The target was the dinitrogenase iron-molybdenum cofactor protein from Spirochaetota.

Target sequence: MEQKKMKIAFPSNDRKHVEEHFGHAKEFVFCTLENGKVEATEYVTPPAHAPGVIPAFVHEQGASAIITGGMGGMAVDIFKGHGIDVILGATGTIEENLETFIKGDLESTGSVCDHSHDHG

Starting antibody Fv, numbered sequentially along each chain: VH: QVQLQESGPGLVKPSQTLSLTCSFSGFSVDEFINLLGWIRQPSGKGLEWLAHINYRDETRYNPSLKSRLTISKDTSKNQVSLKITSVTAADTAVYFCARLFRFLSENTSWGQGTLVTVSS VL: DIQMTQSTSSLSASVGDRVTITCRASQSVVDRLNWYQQKPGKAVKLLIYWASRLQSGVPSRFSGSGSGTDYTLTISSLQQEDFATYFCQQNNRAPFTFGQGTKLEIK

Every structure and binding outcome here came from prediction, and nothing was measured.

## Candidate 1

We began with heavy-chain Phe103Tyr, in CDR-H3. The phenylalanine lay against the target's Met6, Asp85, Ile87 and Phe101. Computed binding went up, and this became the working design. Tyrosine kept Ile87 and Phe101, traded the others for target Gly104 and Leu106, and hydrogen-bonded to the Leu106 backbone. Its hydroxyl probably added an anchor while the ring preserved nonpolar contact.

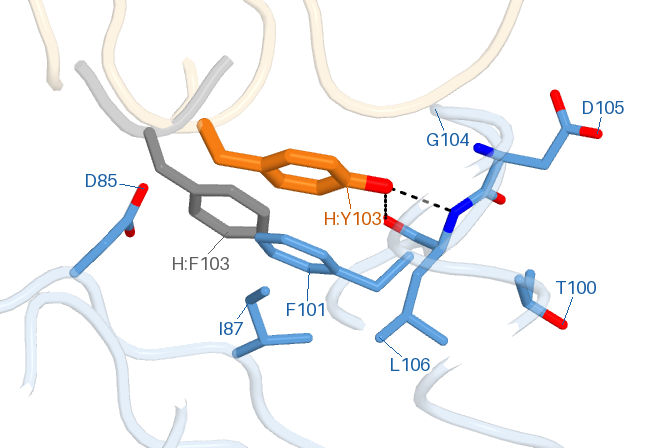
Heavy-chain Phe103Tyr, old side chain gray and new one orange, with target residues including Ile87, Phe101 and Leu106 in blue. The close-ups each come from a single predicted structure, whose polar contacts are dashed; the text follows the consensus of the predictions, so the two can differ.

## Candidate 2

Next door, heavy-chain Leu104Phe replaced a leucine that touched only the target's Met6. This candidate outperformed the working design in silico and took its place. Phenylalanine held on to Met6, reached target Ser64, Ala65, Asp85 and Phe101, and hydrogen-bonded through its backbone to Asp85. The larger ring likely covered a patch that leucine had left partly open.

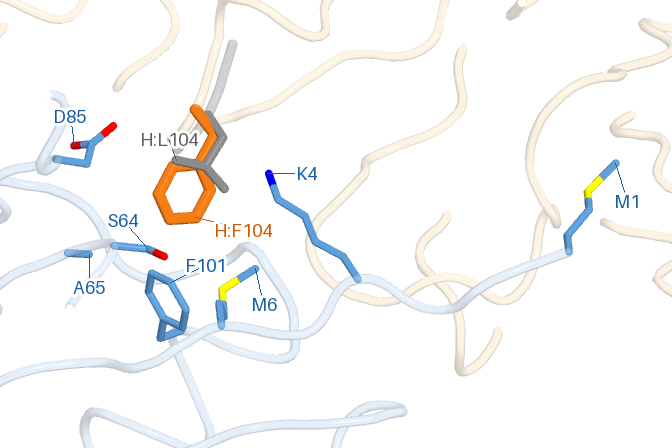
Heavy-chain Leu104Phe among target Met6, Ser64, Ala65, Asp85 and Phe101.

## Candidate 3

Heavy-chain Phe104Glu then put an acid where that ring spanned target Met6, Ala65, Phe101 and their neighbours. Computed binding went down, so phenylalanine stayed. Glutamate kept Met6 and the backbone bond to Asp85, and hydrogen-bonded to target Ser64, but lost the remaining packing. The site seemed to prefer a broad nonpolar surface, and a negative charge near Asp85 may have added to the cost.

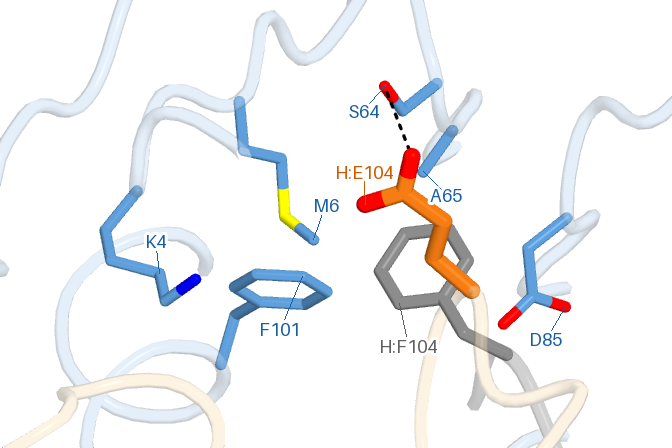
Heavy-chain Phe104Glu with target Met6, Ser64 and Asp85.

## Candidate 4

In CDR-H1, heavy-chain Ser28Ala removed the hydroxyl from a serine that only grazed the target's Met1. Computed binding held about level, and the mutation was not kept. Alanine made no lasting contact, which suggested that this peripheral position contributed little with either residue.

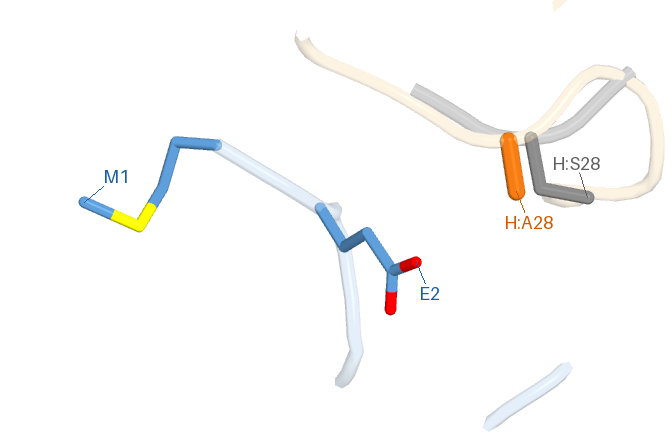
Heavy-chain Ser28Ala near target Met1 and Glu2.

## Candidate 5

Light-chain Val30Thr changed a CDR-L1 valine resting on the target's loop residues Ser108 and Thr109. The candidate underperformed in silico and was set aside. Threonine retained those contacts, added target Gly110 and hydrogen-bonded to the Ser108 backbone, so its contacts did not explain the decline. Removing water from the new hydroxyl may have cost more than the bond returned.

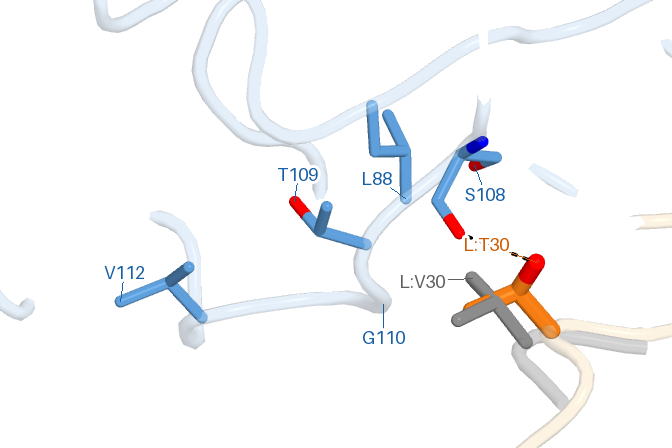
Light-chain Val30Thr beside target Ser108, Thr109 and Gly110.

## Candidate 6

Light-chain Trp50Lys took us to CDR-L2. The tryptophan lay across the target's Lys80, Ile84, Asp85 and Val86, with a backbone hydrogen bond to Lys80. Computed binding fell sharply, and tryptophan remained. Lysine formed a salt bridge with Asp85 but gave up everything else. A flexible charged chain apparently could not replace the wide, flat indole.

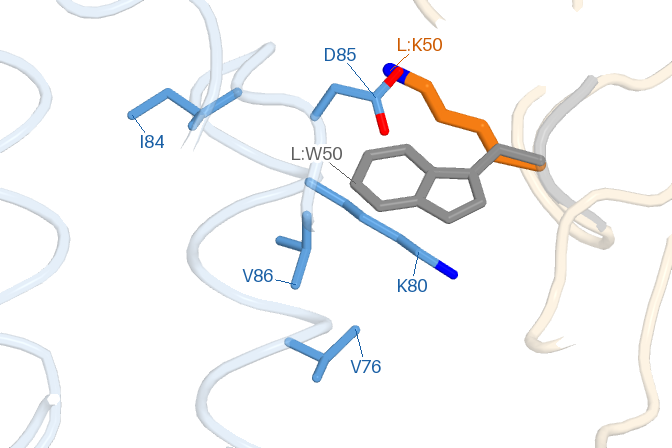
Light-chain Trp50Lys with target Lys80, Ile84, Asp85 and Val86.

## Candidate 7

Back in CDR-H3 came heavy-chain Arg102Phe. The arginine hydrogen-bonded to the backbone of target Gly104, leaned on Asp105 and Glu107, and formed a salt bridge with Asp105. In silico, the candidate underperformed by a wide margin and was dropped. Phenylalanine still touched Gly104 and Asp105, but the polar bonds were gone. This acidic loop probably needed a positively charged hydrogen-bond donor.

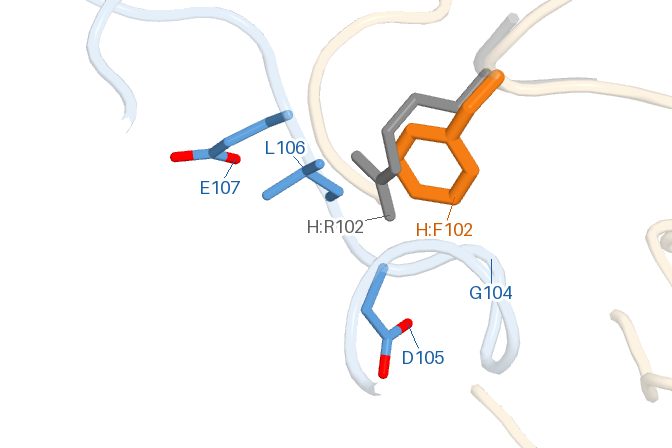
Heavy-chain Arg102Phe along target Gly104, Asp105, Leu106 and Glu107.

## Candidate 8

Light-chain Asn92Tyr enlarged a CDR-L3 asparagine that sat against the target's Ser108 and hydrogen-bonded to its backbone. Computed binding went down steeply, leaving the working design unchanged. The variant could not be placed reliably on the target, so its contacts were unknown. Tyrosine may simply have been too bulky for the site.

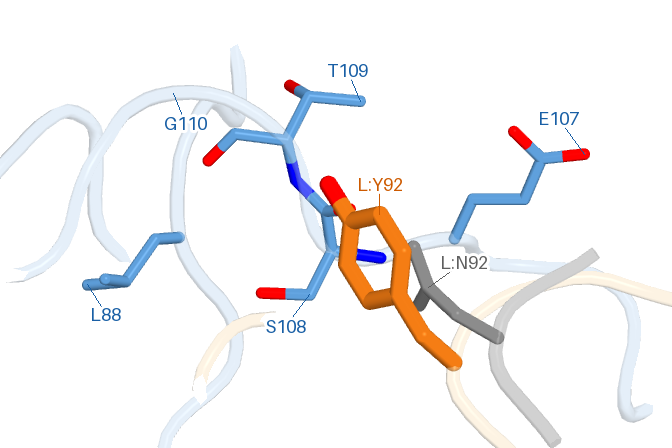
Light-chain Asn92Tyr, laid onto the earlier design's pose, near target Glu107, Ser108 and Thr109.

## Candidate 9

Heavy-chain Tyr103Asn revisited the first position. In the working design, tyrosine contacted target Ile87, Phe101, Gly104 and Leu106, and hydrogen-bonded to the backbones of Phe101 and Leu106. The result was a large drop in computed binding, and tyrosine was retained. Again the predicted arrangement was too uncertain to read. Taken with the earlier phenylalanine, this suggested that a polar group helped here when carried on a ring that supplied reach and packing.

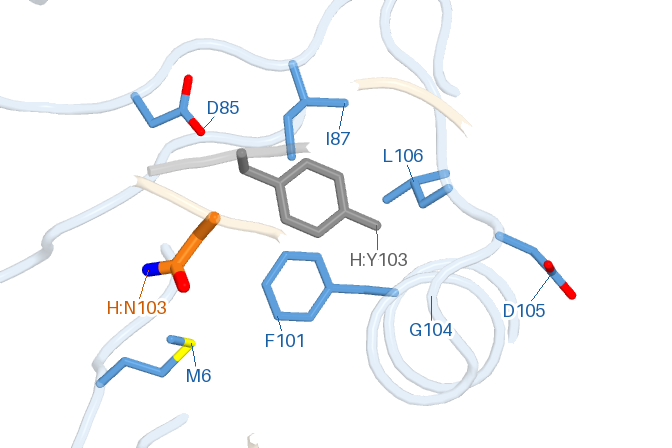
Heavy-chain Tyr103Asn with target Ile87, Phe101, Gly104 and Leu106.

## Candidate 10

Light-chain Arg32Phe replaced a CDR-L1 arginine that formed a salt bridge with target Asp85 and a hydrogen bond to the Val86 backbone. This candidate greatly underperformed in silico and went no further. Phenylalanine touched only target Ser108, while light-chain Asn92 lost its packing there and heavy-chain Tyr103 lost target Gly104. The likeliest cause was the missing polar grip on the target's strand.

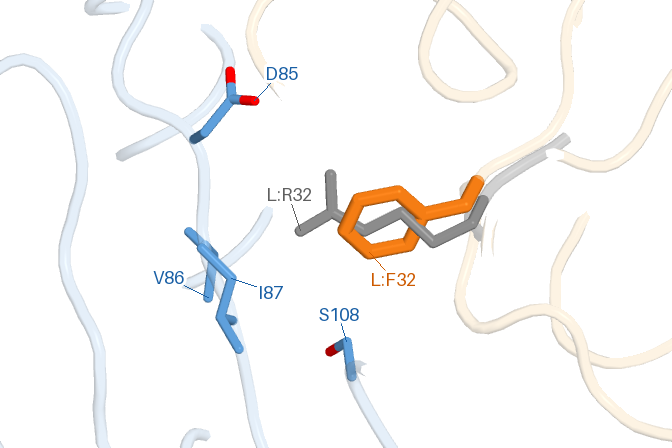
Light-chain Arg32Phe near target Asp85, Val86 and Ser108.

## Candidate 11

Heavy-chain Arg56Asp reversed a charge in CDR-H2. The arginine formed a salt bridge with the target's Glu99 but also sat near its positively charged Lys103. Computed binding rose, giving a new working design. Aspartate only brushed Lys103, while heavy-chain Tyr55 gained contact with that lysine and heavy-chain Leu35 with target Gly104. Relief of repulsion, together with the neighbours' closer fit, plausibly outweighed the lost salt bridge.

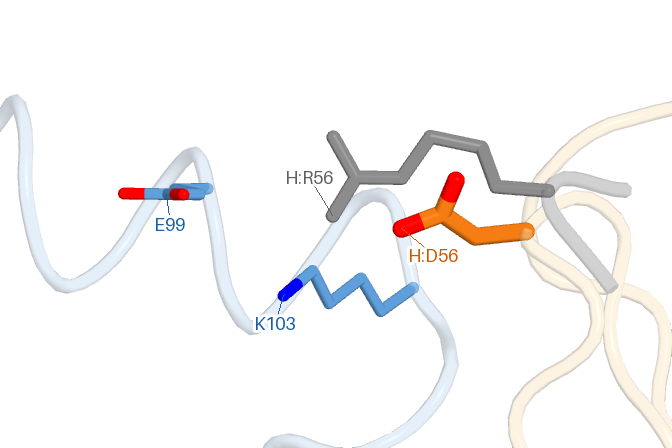
Heavy-chain Arg56Asp with target Glu99 and Lys103.

## Candidate 12

Heavy-chain Asn34Gln lengthened a CDR-H1 residue that had no persistent contact with the target. It outperformed the working design in silico and was carried forward. Glutamine made no persistent contact either, so the interface offered no explanation. An effect on the loop's own shape was possible, but only a guess.

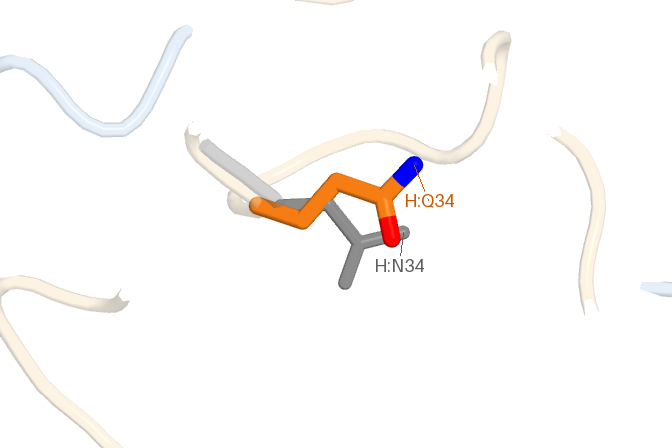
Heavy-chain Asn34Gln, with no target residue near enough to draw.

## Candidate 13

Heavy-chain Asn54Phe exchanged a CDR-H2 asparagine that hydrogen-bonded to the backbone of target Lys103. Computed binding went far down, and asparagine stayed. The ring rested against Lys103 without that bond. Heavy-chain Asp56 gained a salt bridge to the same lysine, but heavy-chain Arg102 lost its packing and salt bridge with target Glu107. The mutation probably both removed an anchor and disturbed the fit along this loop.

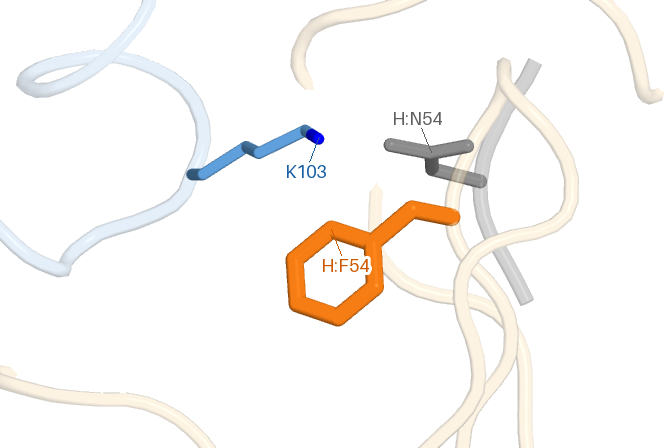
Heavy-chain Asn54Phe at target Lys103, with the old binder laid onto the new pose.

## Candidate 14

Heavy-chain Glu31Arg reversed the charge of a CDR-H1 residue lying against the target's Gln3. Computed binding was essentially unchanged, and glutamate was kept. Arginine still touched Gln3 and added a hydrogen bond to the backbone of target Glu2. A bond so near the chain's end, which was probably mobile, may have been worth little.

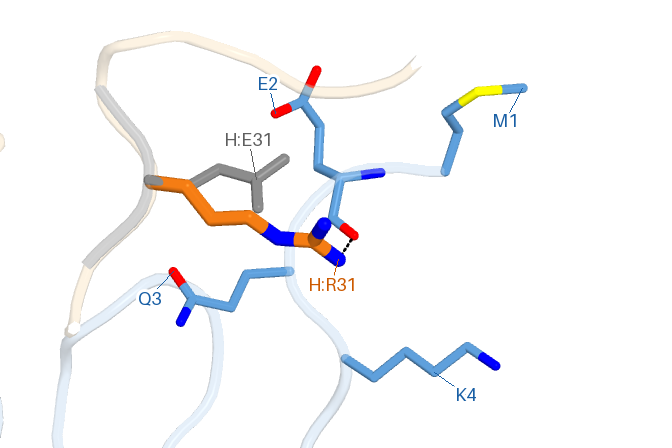
Heavy-chain Glu31Arg beside target Glu2, Gln3 and Lys4.

## What the predictions favored

The best design overall was candidate 12, carrying heavy-chain Asn34Gln, Arg56Asp, Phe103Tyr and Leu104Phe with the light chain unchanged. It far outperformed the starting antibody in silico.

Final sequence: VH: QVQLQESGPGLVKPSQTLSLTCSFSGFSVDEFIQLLGWIRQPSGKGLEWLAHINYDDETRYNPSLKSRLTISKDTSKNQVSLKITSVTAADTAVYFCARLFRYFSENTSWGQGTLVTVSS VL: DIQMTQSTSSLSASVGDRVTITCRASQSVVDRLNWYQQKPGKAVKLLIYWASRLQSGVPSRFSGSGSGTDYTLTISSLQQEDFATYFCQQNNRAPFTFGQGTKLEIK

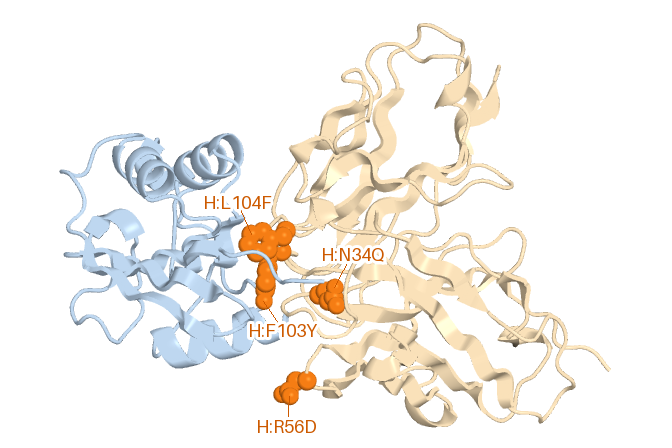
The whole final complex, target pale blue and binder pale orange, with side chains that differ from the start as orange spheres.

The predictions favored aromatic rings over the target's strands and their surroundings. These were heavy-chain Phe104 at target Met6 and Ala65, heavy-chain Tyr103 at target Ile87 and Phe101 with bonds to the nearby backbone, and light-chain Trp50 across target Lys80 and Ile84 to Val86.

Around them, the predictions favored specific polar partners. Arginine suited heavy-chain 102, facing target Asp105 and Glu107, and light-chain 32, facing target Asp85. Compact asparagines suited heavy-chain 54 and light-chain 92, where they bonded to the backbones of target Lys103 and Ser108. Aspartate was preferred to arginine at heavy-chain 56, near target Lys103. Glutamine at heavy-chain 34 and valine at light-chain 30 were preferred for unclear reasons, while the mutations facing the target's amino terminus mattered little.

The changes to avoid, by these predictions, were putting rings in place of those arginine and asparagine anchors, and putting charged or small polar residues in place of the central rings. A new hydrogen bond or salt bridge alone did not guarantee higher computed binding.